# Antibody edits against PTS lactose/cellobiose transporter subunit IIA

The target is PTS lactose/cellobiose transporter subunit IIA: MEETVTKNKEKNLQLVMSIIVDAGNAKALAVKAIKEAKIGNQDTAQATLRKARDVLTDAHNAQTEMLMQEAQENYDVVTLLTVHSQEHLMTAITYCDLATDFIDIYNKLNKF

The starting antibody Fv, numbered sequentially along each chain, is: VH: QVQLQQSGPELEKPGASVKISCKASGYTSISLRINWVKQSHGKSLEWIGLIKIESGKTSYNQKFRGKATLTVDKSSSTAYMDLLSLTSEDSAVYFCARFNVLSGSLDYWGSGTPVTVSS VL: DIELTQSPAIMSASPGEKVTMTCSASSSVDDFHWYQQKSGTSPKRWIYDASTLASGVPGRFSGSGSGNSYSLTISSVEAEDDATYYCQQSGSLPSTFGSGTKVEIK

Predicted complex (target, then binder):
């Protein structure tokens, strides 16, 4: 019982940290993609954005695992770190979505 | 600190298959990506492919399609590579390494698994 | 596939000498890196993103370059620098490596 509870707490912390790391990496790659488009490197920008969205999927998978724990009634206490992870995920989603539009804008601007 | 522990040396006959392992520990994100690299004669390095530990998704160098198969056991955080239909040209040291998604570099390497295919 | 050509294949240097090795790509690449491998060991990430030193790499090492031309410089070689250095591009699949530059310290 206590060994199982300890392993579940360690797994939940690992999932929260995974969301933070993967969402942060996705955001950094989305920012990099926009910068590449700004200097005219459209192919590199699109490739970098694809990398960003792939990493964003990793953050989603970690969140899905946490939701599966709640569906099994393995509720965890919401901490500041938990909230921080959701903040990172949401900002990364927004950056990736906006990056698509910024790359398109820079592509049009660079052609004129 | 990430550690990648590879299985020990293999000696096989032509036509056989071999399965080598790479057990990961000490990583923060469960979204670990393992690359496999072949080093022939202590010289040339060739990228074989990668596998994501969590999903089992793979990407292969076309040169190694049909030769190498990458799999995972995510409960043990262990990546595997199967080499099929061994020939003497498969004699090499095989490394696993962690892919860093930000830089695209291989930032941590396993110790390598020598595979020798004898006539 | 992007071919990386390293030069020279082998070089000798005495302690304190400055050495420079090059890596040329058959087309422009992103995500360019250097690895150090000592005999009988696994490679170590040495320089990533062309010019950023990996943790623990001595400051006498530097990397430079962009596009299809890259170099690694050791400002004043030491005995521990005896190794083979490999370049790698990872911006285009499949990832590819150079054939290595073996540095022998006399």
């Amino acid at each position: 019982m206590e060994e199982t509870v300890t392993k579940n707490k360690e797994k939940n912390l690992q999932l929260v940290m995974s969301i933070i790391v993967d969402a942060g990496n996705a955001k950094a790659l989305a920012v990099k993609a926009i910068k590449e488009a700004k200097i005219g490197n459209q192919d590199t920008a699109q490739a970098t954005l694809r990398k960003a969205r792939d990493v964003l999927t990793d953050a989603h998978n970690a969140q899905t695992e946490m939701l599966m724990q709640e569906a099994q009634e393995n509720y965890d206490v919401v901490t500041l770190l938990t909230v921080h992870s959701q903040e990172h995920l949401m900002t990364a989603i927004t950056y990736c979505d906006l990056a698509t539009d910024f790359i398109d804008i820079y592509n049009k601007l660079n052609k004129f | 600190q990430v550690q990648l522990q590879q299985s020990g040396p293999e000696l096989e006959k032509p036509g056989a298959s071999v399965k080598i392992s790479c057990k990961a520990s000490g990583y923060t994100s469960i979204s670990l990506r393992i690359n496999w690299v072949k080093q022939s004669h202590g010289k040339s390095l060739e990228w074989i492919g990668l596998i994501k530990i969590e999903s089992g998704k793979t990407s292969y160098n076309q040169k190694f399609r049909g030769k190498a198969t990458l799999t995972v056991d995510k409960s043990s955080s262990t990546a595997y590579m199967d080499l099929l239909s061994l020939t003497s040209e498969d004699s090499a040291v095989y490394f696993c390494a962690r892919f860093n998604v930000l830089s695209g570099s291989l930032d941590y390497w396993g110790s390598g698994t020598p595979v020798t295919v004898s006539s | 596939d992007i071919e990386l050509t390293q030069s020279p294949a082998i070089m000798s240097a005495s302690p304190g000498e400055k050495v420079t090795m090059t890596c040329s790509a058959s087309s422009s690449v992103d995500d360019f890196h250097w690895y150090q491998q000592k005999s009988g060991t696994s490679p170590k990430r040495w320089i990533y993103d062309a010019s950023t030193l990996a943790s623990g790499v001595p400051g006498r090492f530097s990397g430079s370059g962009s596009g299809n031309s890259y170099s690694l410089t050791i400002s004043s070689v030491e005995a521990e620098d005896d190794a083979t250095y490999y370049c790698q591009q990872s911006g285009s699949l499949p990832s590819t490596f150079g054939s290595g530059t073996k540095v022998e310290i006399k």

All structures and binding changes described here are computational predictions, not experimental observations.

## CDR-H3 and neighbouring loops

What does heavy L102F/light D31N do to CDR-H3 and CDR-L1? Predicted affinity falls sharply, leaving the start as the running best. Heavy L102 rests against target N25 and L29, while light D31 forms salt bridges with target K32 and K51. The variant cannot be placed reliably, and either added bulk or lost charge could be responsible.

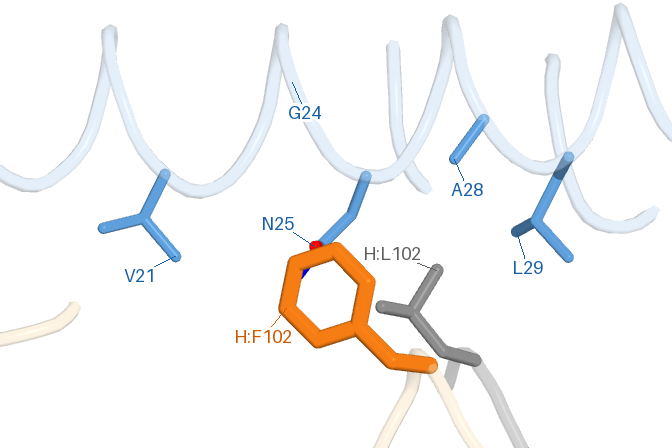
Heavy L102F is overlaid on the earlier pose, with the old side chain gray, the new one orange and target V21, G24, N25, A28 and L29 blue. Only one of the repeated predictions is pictured each time, with dashes for its possible hydrogen bonds; only those that persist from model to model count as bonds in the text.

How does heavy G104D, in CDR-H3, fare? It is predicted to strengthen binding and enters the running best. Glycine has no lasting contact with the target, whereas aspartate forms a salt bridge with target K51. Placing a negative charge beside this lysine plausibly explains the gain.

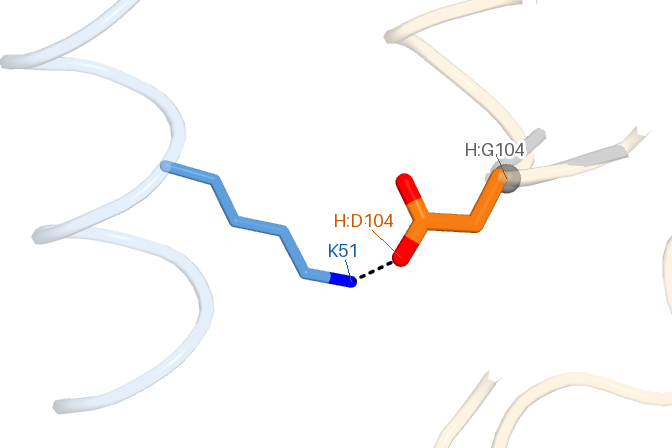
Heavy G104D is shown with target K51.

What follows from heavy E54Q/F99Y, spanning CDR-H2 and CDR-H3? The calculation favors this step, and both edits are carried forward. Neither old residue engages the target steadily. The neutral glutamine now hydrogen-bonds to the backbone of target D58, and the tyrosine grazes target K51. Elsewhere, heavy K74 pairs with target E65 and the heavy V101 backbone bonds to target K51, although some CDR-H1 hydrogen bonds disappear. Neither edit can be credited alone.

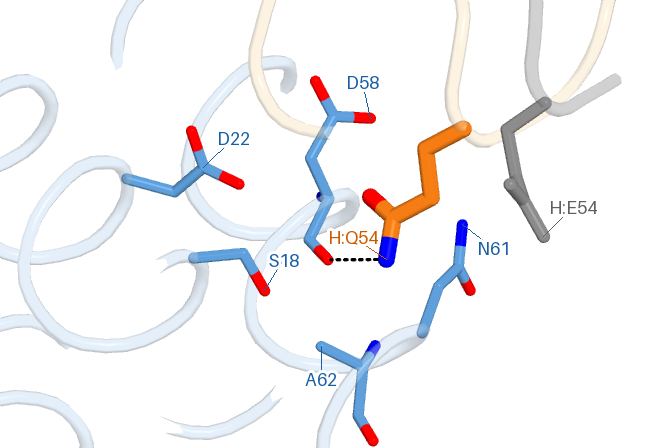
Heavy E54Q appears near target D58, N61 and A62.

## Loops along the target's helices

What happens with heavy R33P in CDR-H1? The variant is predicted to bind more weakly than the running best. Arginine forms salt bridges with target D54 and D58, while proline finds no steady partner. Losing the positive charge beside this acidic patch is the likely cost.

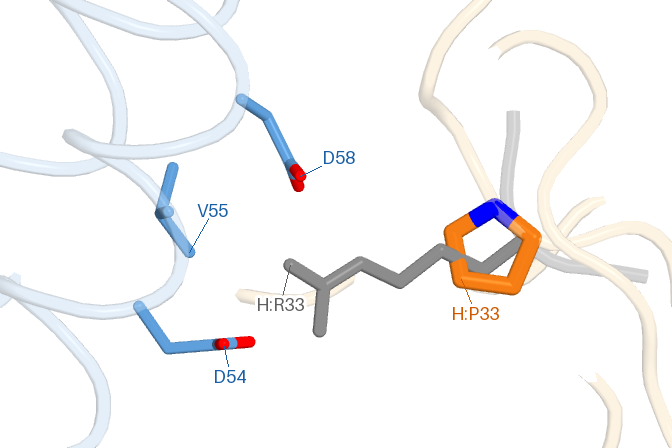
Heavy R33P is drawn with target D54, V55 and D58.

How does CDR-H3 respond to heavy L102N? The edit is predicted to be very damaging. In the running best, leucine lies against target A28 and L29, and its backbone hydrogen-bonds to target K32. Asparagine instead contacts and hydrogen-bonds to target N25, apparently a poor exchange for covering a nonpolar surface.

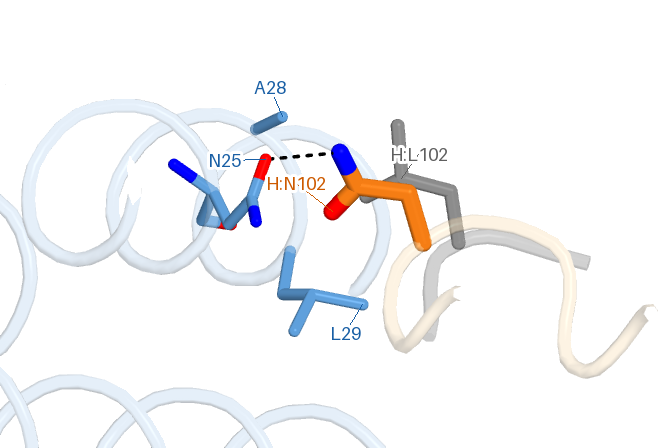
Heavy L102N is seen beside target N25, A28 and L29.

And heavy V101L, next door? The calculation strongly disfavors it. Valine fits against target N25 and V55. Leucine keeps the backbone hydrogen bond to target K51 but leans on K51 and V55, while heavy T28 loses target M17 and V21. The longer side chain may shift the binder's seating despite being similarly hydrophobic.

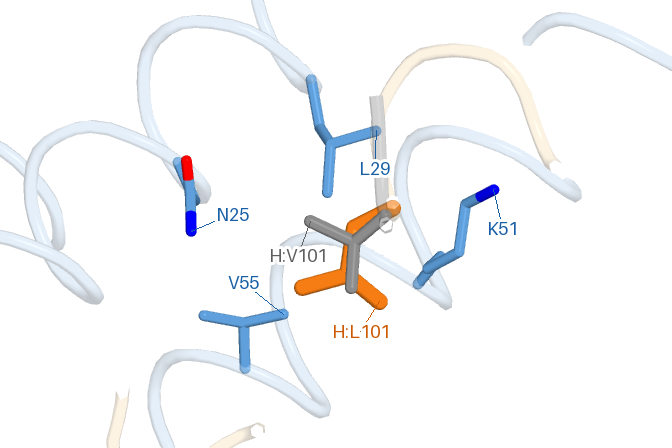
Heavy V101L sits among target N25, L29, K51 and V55.

What comes of heavy S31H in CDR-H1? Predicted affinity drops steeply. Serine only brushes target S18, V21 and D22, and histidine still brushes S18 and D22. However, heavy T28 parts from target M17 and V21, and heavy I30 from target S18. The ring may be too large to let the loop lie close.

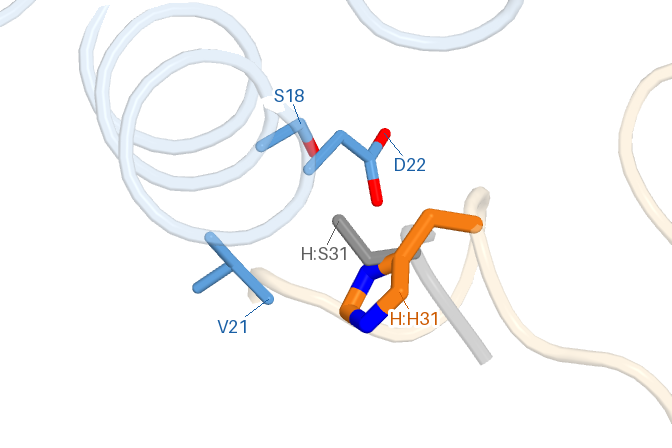
Heavy S31H is shown near target S18, V21 and D22.

Does shortening a CDR-H2 side chain with heavy Q54N matter? The edit is predicted to be tolerated, with little change, so the running best keeps glutamine. The hydrogen bond to the backbone of target D58 gives way to a glancing contact, suggesting that this bond contributes little.

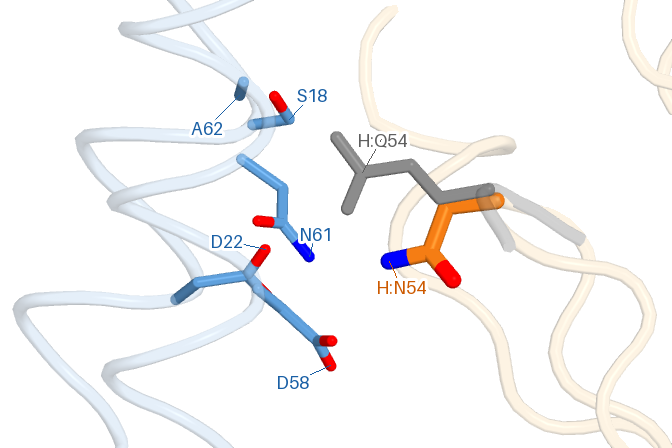
Heavy Q54N appears with target D58, N61 and A62.

What is the effect of heavy I30Q in CDR-H1? It is predicted to weaken binding. Isoleucine nestles against target L15 and S18, whereas glutamine offers only a hydrogen bond from its backbone to S18. Heavy T28 also loses target V21. A polar side chain seems less suited to this stretch of helix.

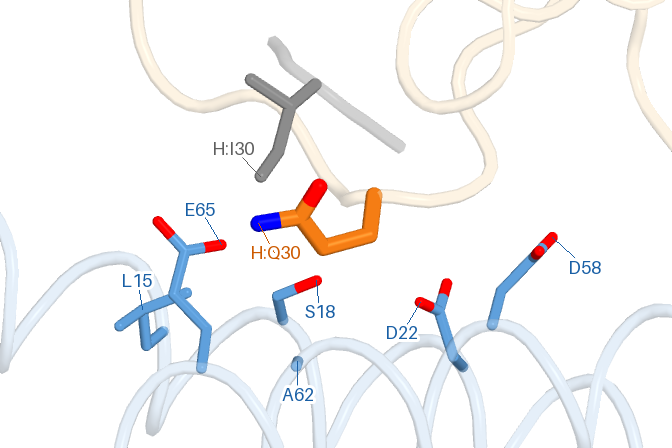
Heavy I30Q is shown near target L15, S18 and D22, with the old binder overlaid on the new pose.

How does histidine compare with arginine in heavy R33H? Predicted affinity falls. The salt bridges to target D54 and D58 become a hydrogen bond to D58. Histidine is shorter and mostly uncharged at neutral pH, which probably makes it a poorer partner for these aspartates.

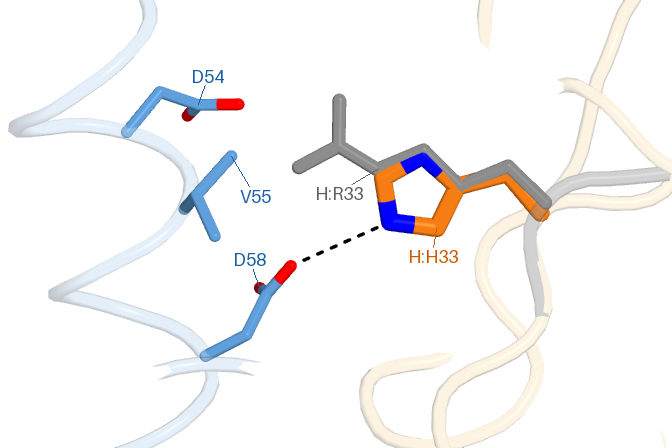
Heavy R33H faces target D54, V55 and D58.

What about editing CDR-H1 and CDR-H3 together with heavy I30N/V101F? This step is predicted to weaken binding greatly. Beforehand, isoleucine touches target L15 and S18, and valine touches target N25 and V55. Afterwards, no dependable pose emerges. Polarity at heavy 30 and crowding at heavy 101 are both plausible causes, but the step cannot separate them.

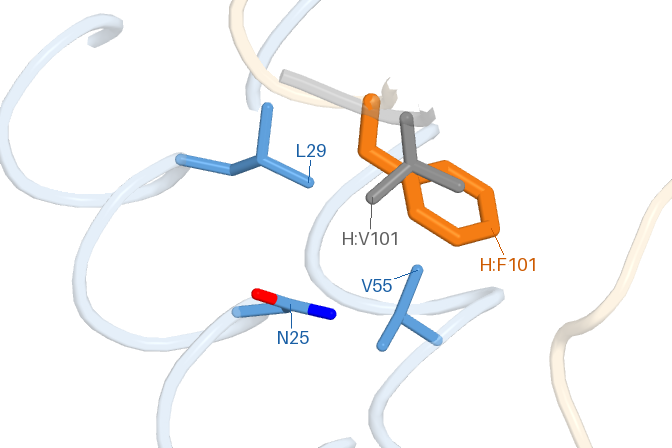
Heavy V101F is drawn beside target N25, L29 and V55.

Where does heavy I30S lead? It is disfavored by the calculation. Serine leaves isoleucine's partners, target L15 and S18, to touch target Q14 and hydrogen-bond to its backbone. Heavy R33 also trades its salt bridge with target D54 for one with D22. As with glutamine, polar bonding does not appear to replace hydrophobic packing.

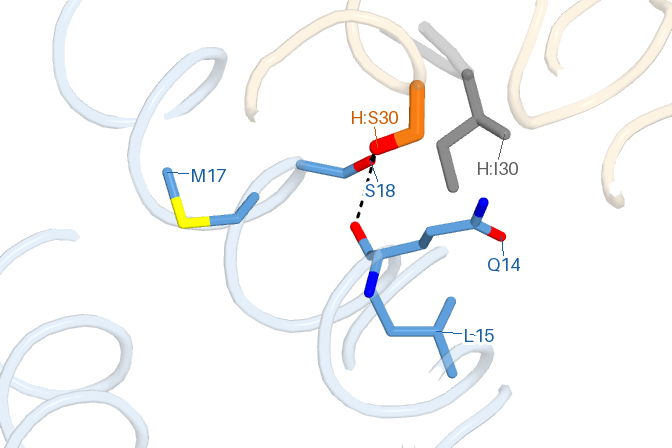
Heavy I30S appears alongside target Q14, L15, M17 and S18.

What does heavy Q54N/L102E bring? The variant is predicted to bind far more weakly. Glutamine's bond to the target D58 backbone and leucine's contacts with target A28, L29 and K32 cannot be followed, because the new pose is too uncertain. Since heavy Q54N alone changes little, the likelier cause is glutamate's charge against a nonpolar patch.

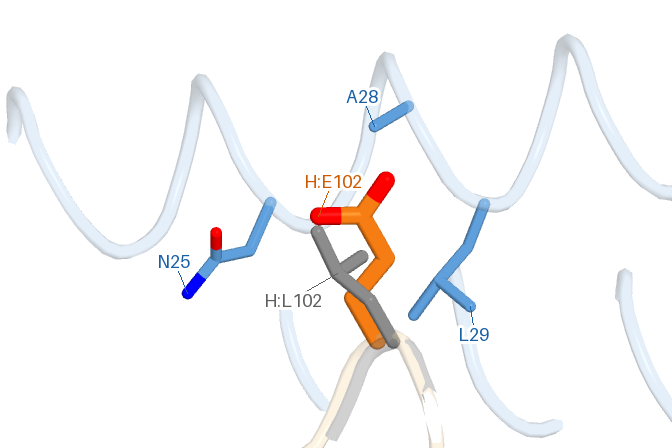
Heavy L102E is shown with target N25, A28 and L29.

How does the isomer swap heavy L102I turn out? Predicted affinity holds about level, and leucine stays in the running best. Isoleucine rests on target N25 and L29 rather than A28 and L29, keeping the backbone bond to target K32. This site seems to accept either branching pattern in a hydrophobic side chain of this size.

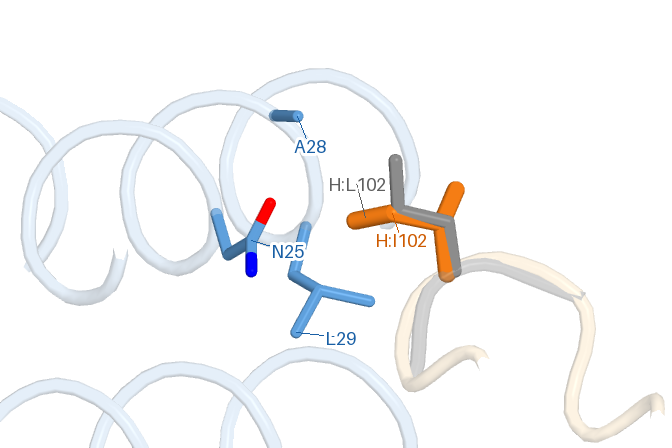
Heavy L102I lies near target N25, A28 and L29.

What does an aromatic ring do in heavy R33Y? The edit is predicted to be damaging. Tyrosine makes no lasting contact in place of the salt bridges to target D54 and D58, and heavy K52 loses its own bridge to D54. Together with proline and histidine, this points to a preference for arginine's reach and charge.

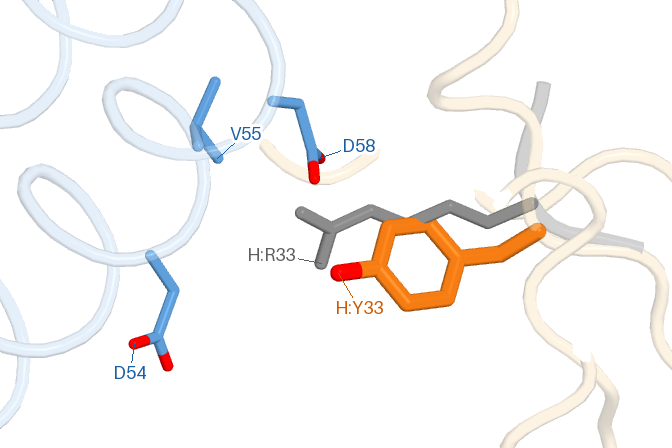
Heavy R33Y is seen with target D54, V55 and D58.

## Around target K51 and CDR-H1

What changes with heavy D104S in CDR-H3? Predicted binding is about the same, and the running best retains aspartate. Serine replaces the salt bridge to target K51 with a hydrogen bond. Light D31 gains a bridge to that lysine, while the heavy V101 backbone loses its bond to it. A polar partner at heavy 104 may therefore be enough.

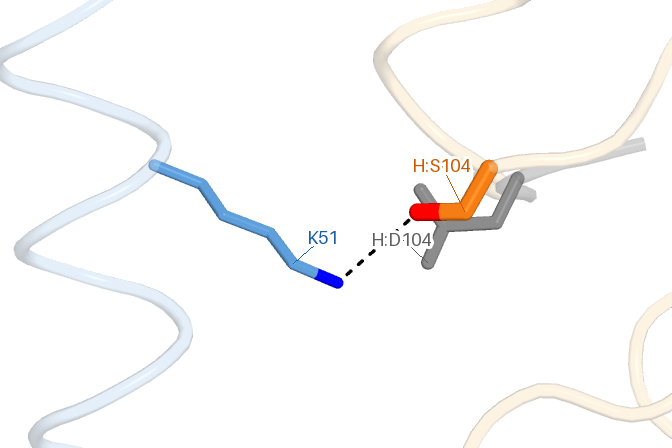
Heavy D104S is drawn next to target K51.

What follows from removing a CDR-H1 hydroxyl with heavy Y27F? Predicted affinity rises, and the edit joins the running best. Tyrosine touches target M17, yet phenylalanine has no steady target contact, so direct contacts do not explain the gain. Heavy S29 now settles against target S18 and V21 and hydrogen-bonds to D22. The loop may sit better, although other contacts vanish, including the bridge from heavy K74 to target E65.

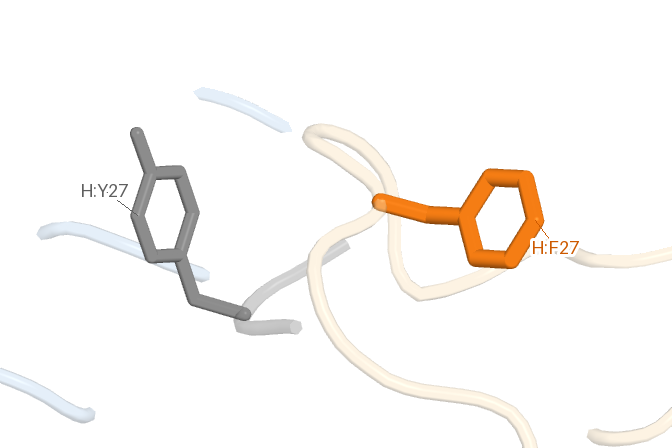
Heavy Y27F is shown with the old binder overlaid on the new pose and no target residue near enough to draw.

How does heavy S31T/Y99D, in CDR-H1 and CDR-H3, fare? It is strongly disfavored by the calculation. Threonine keeps serine's hydrogen bond to target D22 but not its contact with D58, and aspartate loses tyrosine's light touch on target K51. Hydrogen bonds from heavy S29 to target D22 and from the heavy V101 backbone to target K51 also disappear. Either edit could be responsible.

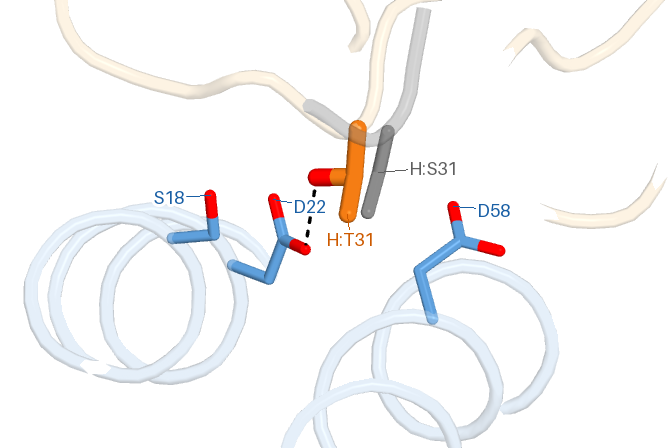
Heavy S31T appears beside target S18, D22 and D58.

## The whole interface

The overall best design carries heavy Y27F/E54Q/F99Y/G104D. It is predicted to bind much more tightly than the start, with moderate confidence in the modelled interface.

Its sequence is: VH: QVQLQQSGPELEKPGASVKISCKASGFTSISLRINWVKQSHGKSLEWIGLIKIQSGKTSYNQKFRGKATLTVDKSSSTAYMDLLSLTSEDSAVYFCARYNVLSDSLDYWGSGTPVTVSS VL: DIELTQSPAIMSASPGEKVTMTCSASSSVDDFHWYQQKSGTSPKRWIYDASTLASGVPGRFSGSGSGNSYSLTISSVEAEDDATYYCQQSGSLPSTFGSGTKVEIK

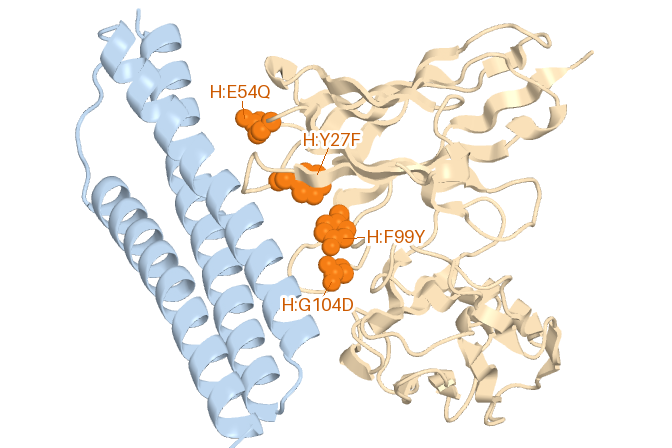
The final complex shows the target in pale blue and the binder in pale orange, with side chains that differ from the start as orange spheres.

What does this target want from a binder? The predictions favor complementary charge, with heavy R33 reaching target D54 and D58 and heavy K52 joining it at D54. Target K51 appears to prefer an acidic or hydrogen-bonding partner at heavy 104.

They also favor closely sized hydrophobic residues: valine at heavy 101 against target N25 and V55, leucine or isoleucine at heavy 102 against target L29, and isoleucine at heavy 30 near target Q14 and S18. In the same CDR-H1 loop as heavy 30, small residues at heavy 28, 29 and 31 lie along target M17 to D22, and phenylalanine is preferred to tyrosine at heavy 27. Heavy 54 accepts glutamine or asparagine.

The predictions argue against removing the charge at heavy 33, putting polar residues at heavy 30 or 102, and adding bulk at heavy 31 or 101.